A glutamate on a loop between a helix and a strand was the most distinctive residue of this site, presenting a negative charge beside a largely helical surface. The target was a DUF1801 domain-containing protein from Telluribacter, possibly just one domain of it, and the binder was an antibody Fv. Every structure and outcome here was computed, and none was measured.

Target sequence: METTPYEYIEKQNPHVRGILFTMLGVIQTADEGISCRMNWGIPFFYFRGSSWCYLAFVKKWNCVEIGFTRGHLLPNNSGILLDRGRNTVRSIAFSSLQDFYSREEAVREVIQEALLLDISDTNYRPQIPR

Starting heavy and light chains: VH: QVQLQESGAELVRPGASVKLSCKASGYTYVGLYINWVKQRPGQGLEWIGNIDLGDGETNYNQKFKDKATLTVDKSSNTAYIQLSSPTSEDSAVYYCTRRLLSLMYWGQGTTLTVSA VL: DIQLTQSPALMSASPGEKVTMTCSASSSNAFIYWYQQKPRSSPKPWIYLASKLRSGVPARFSGSGSGTSYSLTISSMEAEDAATYYCQQVFKLPYTFGGGTKLELK

Co-folded model of the target and the binder:
């Protein structure tokens, strides 16, 4: 019997559950083509057949993280992506819901950039203003 | 700026096939679904289904599977809903909607009247 | 399918009153959106992800809830708030709407 993303979240302390549930909603609703399933014991998110981020409570740092699997390719314009000594993964860390609310637009920008990394142009023409 | 432009109001006879359109504009982002929602006069909202503008993948509400056919024209970023064998029960406002970065966007709606 | 039940179906409030309406889901973890609709107008996105106000929505509105129980609150009723309010879940296909709460000015 496999643990579901919701079961993973429900196992956490109440404070952490609130952050995880909010981030699940932010990620899942970013695009209707996103799916979520467990991989490596944590929620992973898929877009166009490939994983692009994951959501976890990270005991070492005592925070919730959204980890971007190709985070090294993201521009990090707002500076909220942490490398934590990793080659390719970059993450955004949250110790509270206030950490998200205060940075909400930056978080959405990173998510948008991450989704653009997984887009193939073979079946769709982008709308480019200039 | 995301915009959804729907086709104009339609008056059709029972049984005459009808096709409504929804043109998406104002974004640099691909692989997005367009949803269709029905609202009969004085009634609530029903989700009909959606279609991906990029690859044409569809999901239908089972209630509408035999009534509605969703298609796309990739070159114009336009989604279509075709209603087969319309009856007076199909008289409604039809909305197209899109979700982008957790935000919902709605077209203005297309009123379909099926004359009795 | 996830069923959404809105309560009450019809309510009235005088200017200045606090208004609370509910949206109950048949299973937990629905991602809830709220819409305001006035006669002869399309539904307007109002609240997203249960609690976040859409741009241009007055601060007297708030949304709350989790799991199967969600609410929309108006801290102090104003005449322009008279409308029908719908909730929608976008967690699982088929997406579903609540039946609506019609809010009238008393």
């Amino acid at each position: 019997m496999e643990t579901t993303p919701y079961e993973y979240i429900e196992k956490q302390n109440p404070h952490v559950r609130g952050i995880l549930f909010t981030m699940l909603g932010v990620i899942q609703t970013a695009d209707e083509g996103i799916s979520c399933r467990m991989n490596w014991g944590i929620p992973f998110f898929y877009f166009r057949g490939s994983s692009w981020c994951y959501l976890a409570f990270v005991k070492k740092w005592n925070c919730v993280e959204i980890g971007f699997t190709r985070g090294h390719l993201l521009p990090n314009n707002s500076g909220i992506l942490l490398d934590r000594g990793r080659n390719t993964v970059r993450s955004i860390a949250f110790s509270s819901l206030q950490d998200f609310y205060s940075r909400e637009e930056a978080v959405r920008e990173v998510i948008q950039e991450a989704l653009l990394l997984d887009i193939s142009d073979t079946n769709y023409r982008p709308q480019i203003p200039r | 700026q995301v915009q959804l432009q729907e086709s104009g109001a339609e008056l059709v006879r029972p049984g005459a096939s009808v096709k409504l359109s929804c043109k998406a504009s104002g974004y640099t982002y691909v692989g997005l679904y367009i949803n269709w929602v029905k609202q009969r006069p004085g009634q609530g909202l029903e989700w009909i289904g959606n279609i991906d503008l990029g690859d044409g993948e569809t999901n239908y509400n089972q209630k509408f599977k035999d009534k509605a056919t969703l298609t796309v024209d990739k070159s114009s970023n336009t989604a279509y809903i075709q209603l087969s064998s319309p009856t007076s029960e199909d008289s409604a406002v039809y909305y197209c909607t899109r979700r982008l970065l957790s935000l919902m966007y709605w077209g203005q709606g297309t009123t379909l009247t099926v004359s009795a | 399918d996830i069923q959404l039940t809105q309560s009450p179906a019809l309510m009235s409030a005088s200017p200045g009153e606090k208004v609370t309406m509910t949206c109950s889901a048949s299973s937990s973890n629905a991602f809830i959106y709220w819409y305001q609709q006035k006669p002869r107008s399309s539904p307007k996105p109002w609240i997203y992800l249960a609690s976040k106000l859409r741009s241009g929505v007055p601060a007297r509105f708030s949304g709350s809830g989790s799991g199967t129980s969600y609410s929309l609150t108006i801290s102090s009723m104003e005449a322009e708030d008279a409308a029908t309010y719908y909730c929608q879940q976008v967690f699982k296909l088929p997406y579903t709407f609540g039946g609506g709460t019609k809010l009238e000015l008393k």

Numbering is sequential along each chain and follows no antibody scheme. Binder residues are marked heavy or light, and all others belong to the target.

In the starting model that glutamate, Glu32, accepted hydrogen bonds from heavy Asn35 and Asn50, with heavy Tyr33 and Arg99 alongside. Heavy CDR3 bonded to the helix end at Thr29 and Ala30 and to Arg108, while the light chain covered Tyr6 and the helix from Leu24 to Thr29. Each round edited the incumbent, the best design up to that point.

## Round 1: light 91

Light F91L came out about level with the incumbent in the prediction and was not kept. The CDR3 phenylalanine had rested against Tyr6, whereas leucine found no lasting partner. Hydrogen bonds from heavy Ser102 to the Val26 backbone and from light Tyr48 to Glu104 also disappeared, so none of these contacts seemed essential.

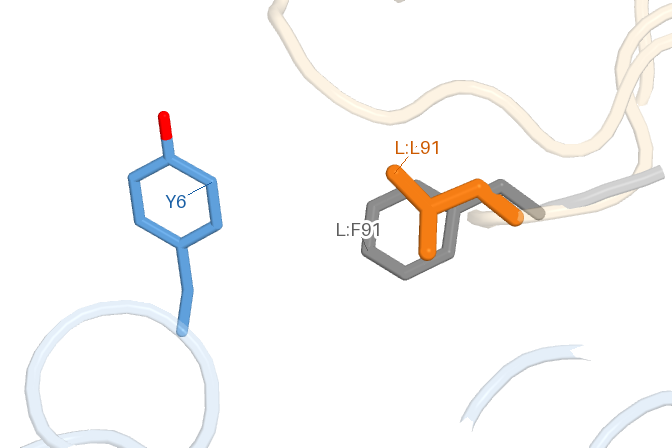
Light F91L beside target Tyr6, with the old side chain gray, the new one orange and target residues blue. In every panel, a dashed line is a polar contact in that particular model; the description keeps to bonds found in a majority of the models.

## Round 2: heavy 101

With heavy L101V, the design fell behind in the prediction. Valine preserved this CDR3 position's main-chain bond to Ala30 and touched Arg108, but lost leucine's backbone hydrogen bond to Arg108 and its contact with Gln112. A shorter side chain that branches right beside the backbone probably fitted poorly here. The bonds lost in round 1 went too, but had seemed dispensable there.

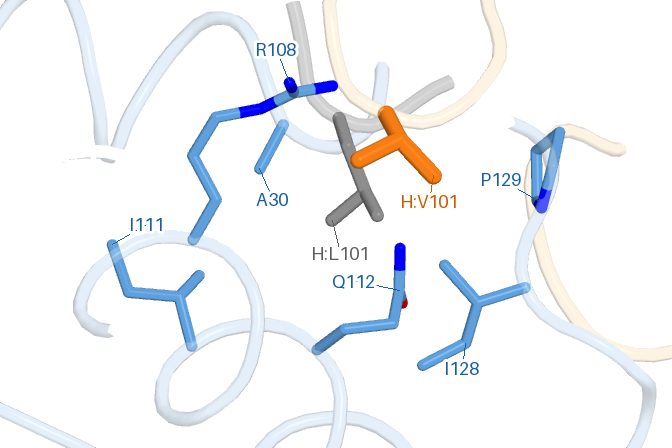
Heavy L101V with target Ala30, Arg108 and Gln112.

## Round 3: heavy 29

Heavy Y29F made no real difference to the prediction, and tyrosine stayed. The CDR1 ring had lain against Leu116, and without its hydroxyl it also reached Ile119 and Tyr124. Phenylalanine suited this hydrophobic patch, but the broader contact brought no gain.

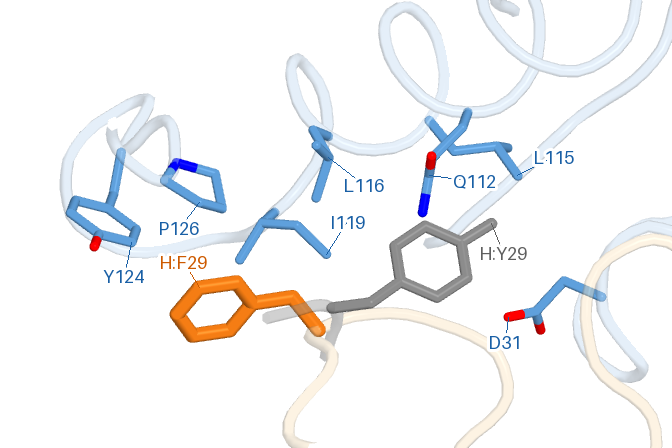
Heavy Y29F near target Leu116, Ile119 and Tyr124.

## Round 4: heavy 35 and 99

Heavy N35Q and heavy R99H together came out far behind in the prediction, with no reliable docking arrangement. Asn35 had bonded to Glu32, while Arg99 had lain along Glu32 and Thr29 and bonded to the Thr29 backbone. Glutamine may have overshot the carboxylate, and histidine lacks arginine's reach and dependable charge, but the blame could not be divided.

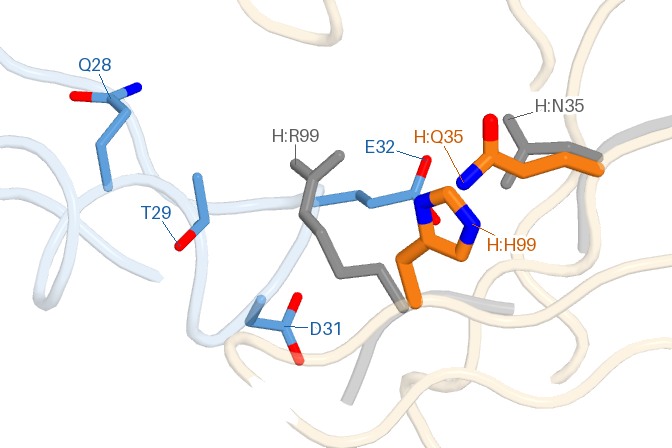
Heavy N35Q and R99H, laid onto the earlier design's pose, near target Thr29 and Glu32.

## Round 5: heavy 30

The prediction put heavy V30T roughly even with the incumbent, which stood. Valine, in CDR1, had only grazed Asp31 and Ile119. The similarly shaped threonine settled against Leu115, and heavy Ser102 gained packing with Thr29, neither to any evident benefit.

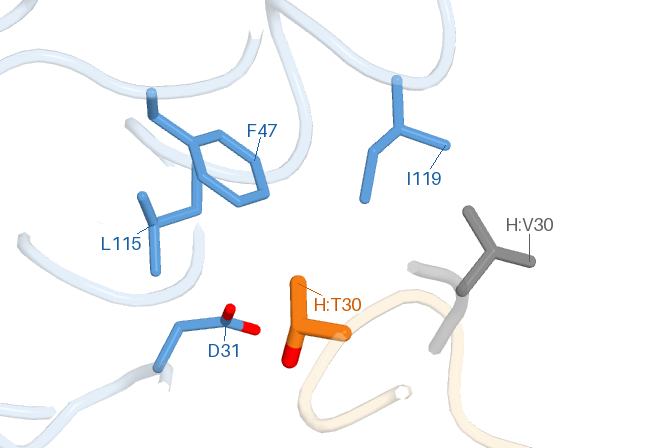
Heavy V30T, with the old binder laid onto the new pose, near target Asp31, Leu115 and Ile119.

## Round 6: heavy 31

Heavy G31K landed far behind in the prediction. The CDR1 glycine had just brushed Asp31, so a lysine might have offered a complementary charge, yet the complex could no longer be placed with confidence. There may have been no room for a side chain, or the loop may have needed a backbone shape that glycine adopts easily.

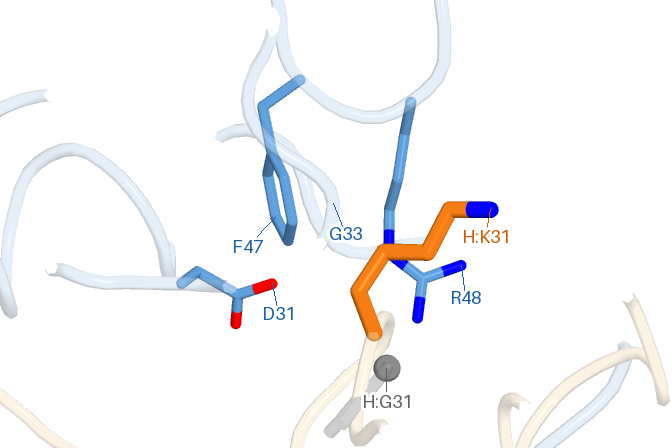
Heavy G31K, laid onto the earlier design's pose, near target Asp31 and Arg48.

## Round 7: light 33

Light Y33T also finished far behind in the prediction and gave no dependable model of the complex. The CDR1 tyrosine had made only glancing contact with Thr29, too little to explain the result. This position usually lies near the junction of the two chains, so the ring may have supported neighbouring loops.

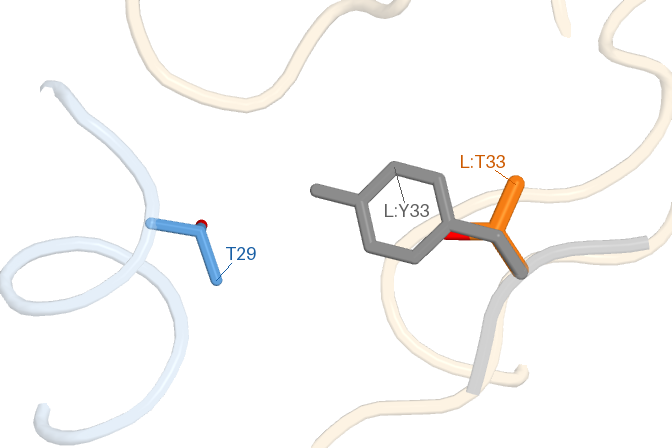
Light Y33T, laid onto the earlier design's pose, beside target Thr29.

## Round 8: heavy 31 and light 31

Pairing heavy G31Y with light F31T left the design far behind in the prediction, again without a trustworthy pose. Light Phe31, in CDR1, had covered Leu24, Gly25, Gln28 and Thr29, more surface than threonine could span. However, replacing heavy Gly31 had been enough by itself in round 6, so the light edit was not necessarily at fault.

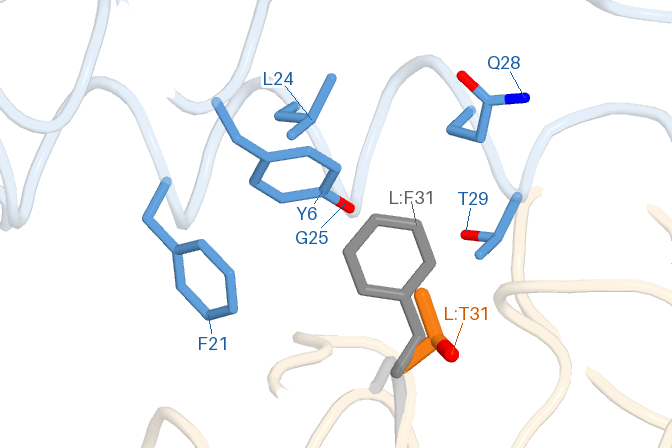
Light F31T, laid onto the earlier design's pose, facing target Leu24, Gly25, Gln28 and Thr29.

## Round 9: light 31 and 95

Light F31I with light Y95R came out ahead in the prediction and became the incumbent. Isoleucine held Gln28 and Thr29 but gave up Leu24 and Gly25. In CDR3, where tyrosine had scarcely reached Glu32, arginine formed a salt bridge with it, and heavy Arg99 now did the same. Heavy Asn50 lost its bond to Glu32, and the bonds lost in round 1 vanished again. Surrounding the carboxylate with positive charge was the likelier source of the gain, though neither edit was tested alone.

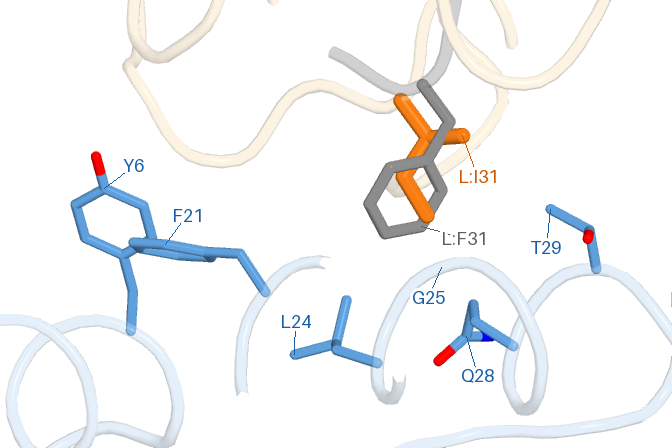
Light F31I against target Gln28 and Thr29, with Leu24 and Gly25 nearby.

## Round 10: heavy 54 and light 33

Heavy G54Q plus light Y33H trailed the new incumbent in the prediction. Glutamine added a hydrogen bond from heavy CDR2 to Arg48, where glycine had had no steady partner. Histidine, however, lost the contact that light Tyr33 was by then making with Thr29, and heavy Arg99 let go of the Thr29 backbone. That echoed round 7, although losing the glycine could also have cost something.

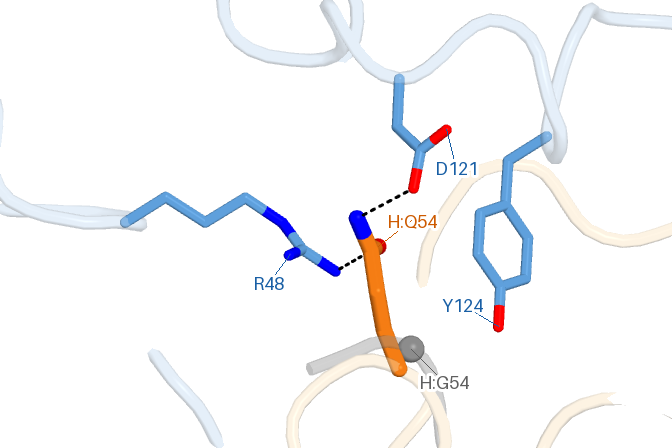
Heavy G54Q near target Arg48, Asp121 and Tyr124.

## Round 11: light 52

Light K52F moved ahead in the prediction and was carried forward. The CDR2 lysine had formed a salt bridge with Glu104, whereas phenylalanine nestled against Thr22, Phe100 and Tyr101. Heavy Val30 also picked up Leu116, and heavy Leu101 closed against Ala30. Covering an aromatic patch was apparently worth more than an ion pair that probably had to compete with water.

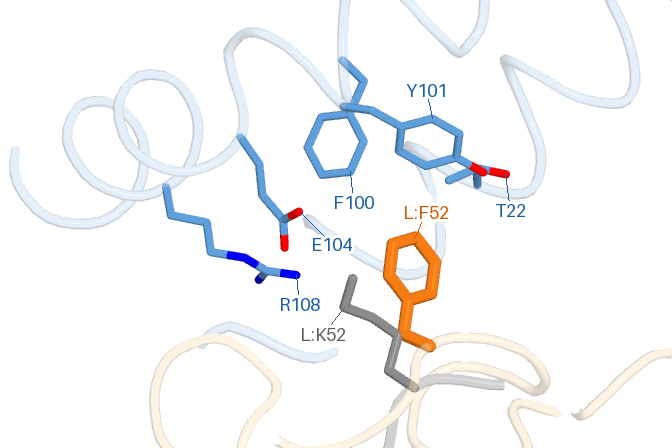
Light K52F among target Thr22, Phe100, Tyr101 and Glu104.

## Round 12: heavy 101

The prediction placed heavy L101N ahead, making it the incumbent. Asparagine retained the backbone bonds to Ala30 and Arg108 and the contact with Gln112, and added a side-chain hydrogen bond and packing with Arg108. Packing on Ala30 lapsed, as did that of heavy Val30 on Leu116. Asparagine branches at the same point as leucine, unlike valine, so it plausibly preserved the fit while offering an amide oxygen to the arginine.

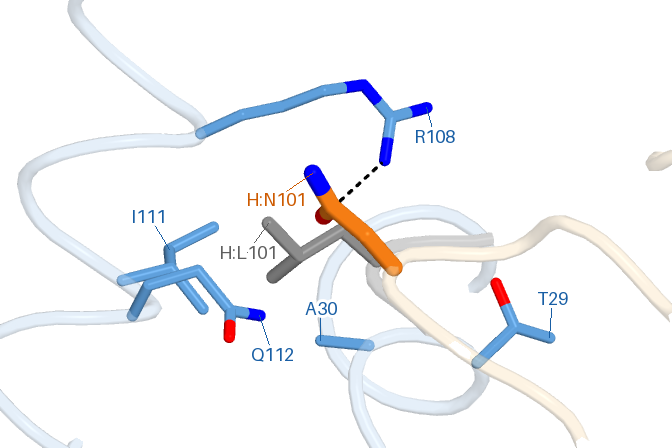
Heavy L101N with target Ala30, Arg108 and Gln112.

## Round 13: light 31 and 91

Light I31T and light F91W together drew level in the prediction and were not adopted. Threonine kept Thr29 but lost isoleucine's contacts with Gln28 and Leu24, the latter regained since round 9. Tryptophan exchanged Tyr6 for Pro5 while holding Leu24, Gln28 and Cys36, which phenylalanine had also come to touch. Light Ser28 met Tyr6 and the light Val90 backbone bonded to Gln28, but heavy Asn101 lost its side-chain bond to Arg108. Gains and losses may have cancelled.

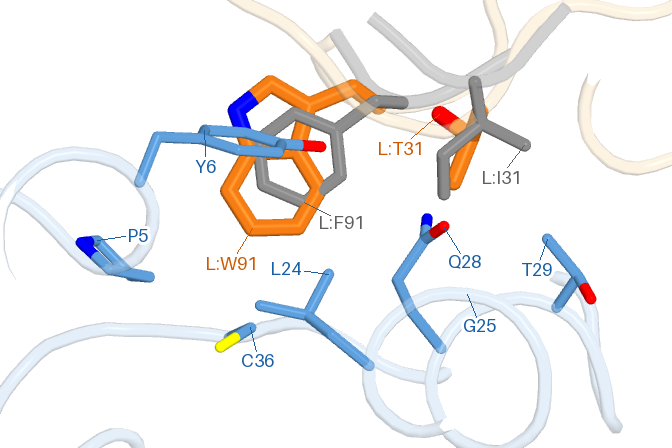
Light I31T and F91W near target Pro5, Tyr6, Leu24, Gln28, Thr29 and Cys36.

## Round 14: heavy 52 and light 33

Heavy D52Y combined with light Y33K came out far behind in the prediction. In heavy CDR2, aspartate's salt bridge to Arg48 gave way to tyrosine lying against Phe47 and Arg48. Heavy Tyr33 gained contacts with both, and heavy Val30 with Leu116. Meanwhile light positions 33 and 31 both lost Thr29, heavy Arg99 lost its bond to that residue's backbone, and heavy Asn101 lost its side-chain bond to Arg108. The binder seemed to have shifted away from Thr29, and either edit could have contributed.

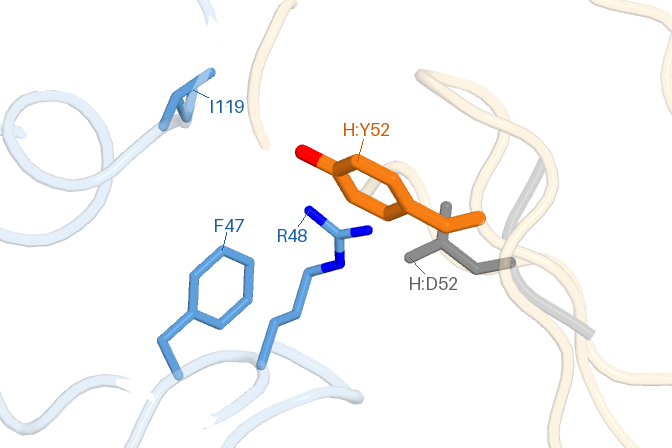
Heavy D52Y beside target Phe47 and Arg48.

## Round 15: heavy 29

Heavy Y29L ended neither ahead nor behind in the prediction, so the incumbent remained. Tyrosine had been touching Leu116 and Ile119, and leucine kept only Leu116. Taken with round 3, this suggested that a hydrophobic side chain sufficed here, aromatic or not.

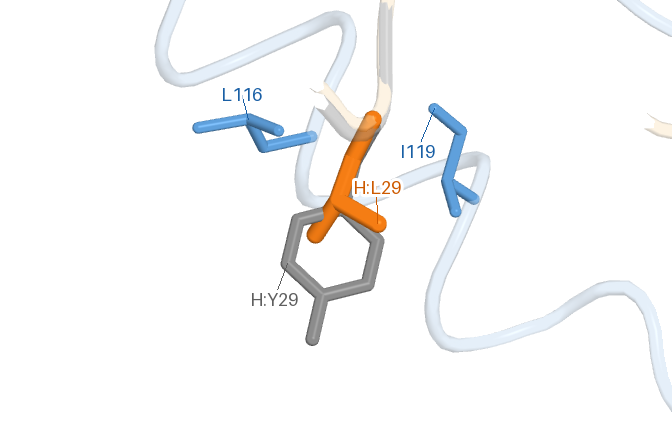
Heavy Y29L near target Leu116 and Ile119.

## The resulting design

The best design was the one from round 12, carrying light F31I, Y95R and K52F and heavy L101N. It came out far ahead of the start in the prediction, with a confidently modelled interface.

Its sequence: VH: QVQLQESGAELVRPGASVKLSCKASGYTYVGLYINWVKQRPGQGLEWIGNIDLGDGETNYNQKFKDKATLTVDKSSNTAYIQLSSPTSEDSAVYYCTRRLNSLMYWGQGTTLTVSA VL: DIQLTQSPALMSASPGEKVTMTCSASSSNAIIYWYQQKPRSSPKPWIYLASFLRSGVPARFSGSGSGTSYSLTISSMEAEDAATYYCQQVFKLPRTFGGGTKLELK

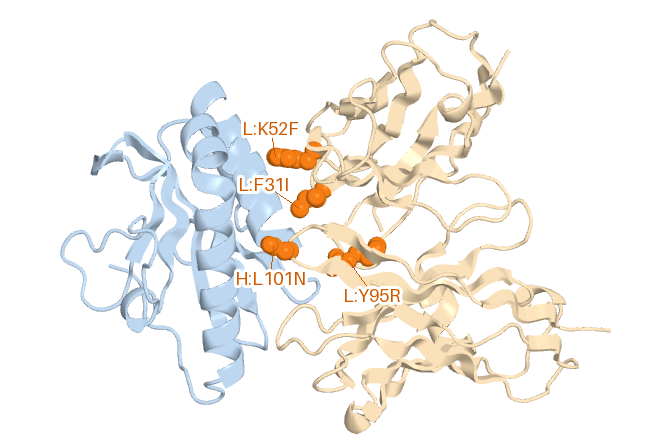
The whole final complex, with the target pale blue, the binder pale orange and side chains that differ from the start as orange spheres.

The predictions favored positive charge and hydrogen-bond donors around Glu32, supplied by heavy Arg99, heavy Asn35 and light Arg95. At the adjoining helix end, they favored main-chain bonds from heavy 101 and Ser102 to Ala30 and Thr29, with asparagine at heavy 101 also engaging Arg108. Light 52 did better with an aromatic ring against Tyr101 than with lysine, and heavy Asp52 and Asp55 met Arg48 with complementary charge. Heavy 29, heavy 30 and light 91 tolerated the related side chains tried.

The predictions argued against valine at heavy 101, against changing heavy Asn35 and Arg99 together, and against replacing heavy Gly31 or light Tyr33. Those last two looked marginal in the starting interface, yet every variant that altered either came out behind.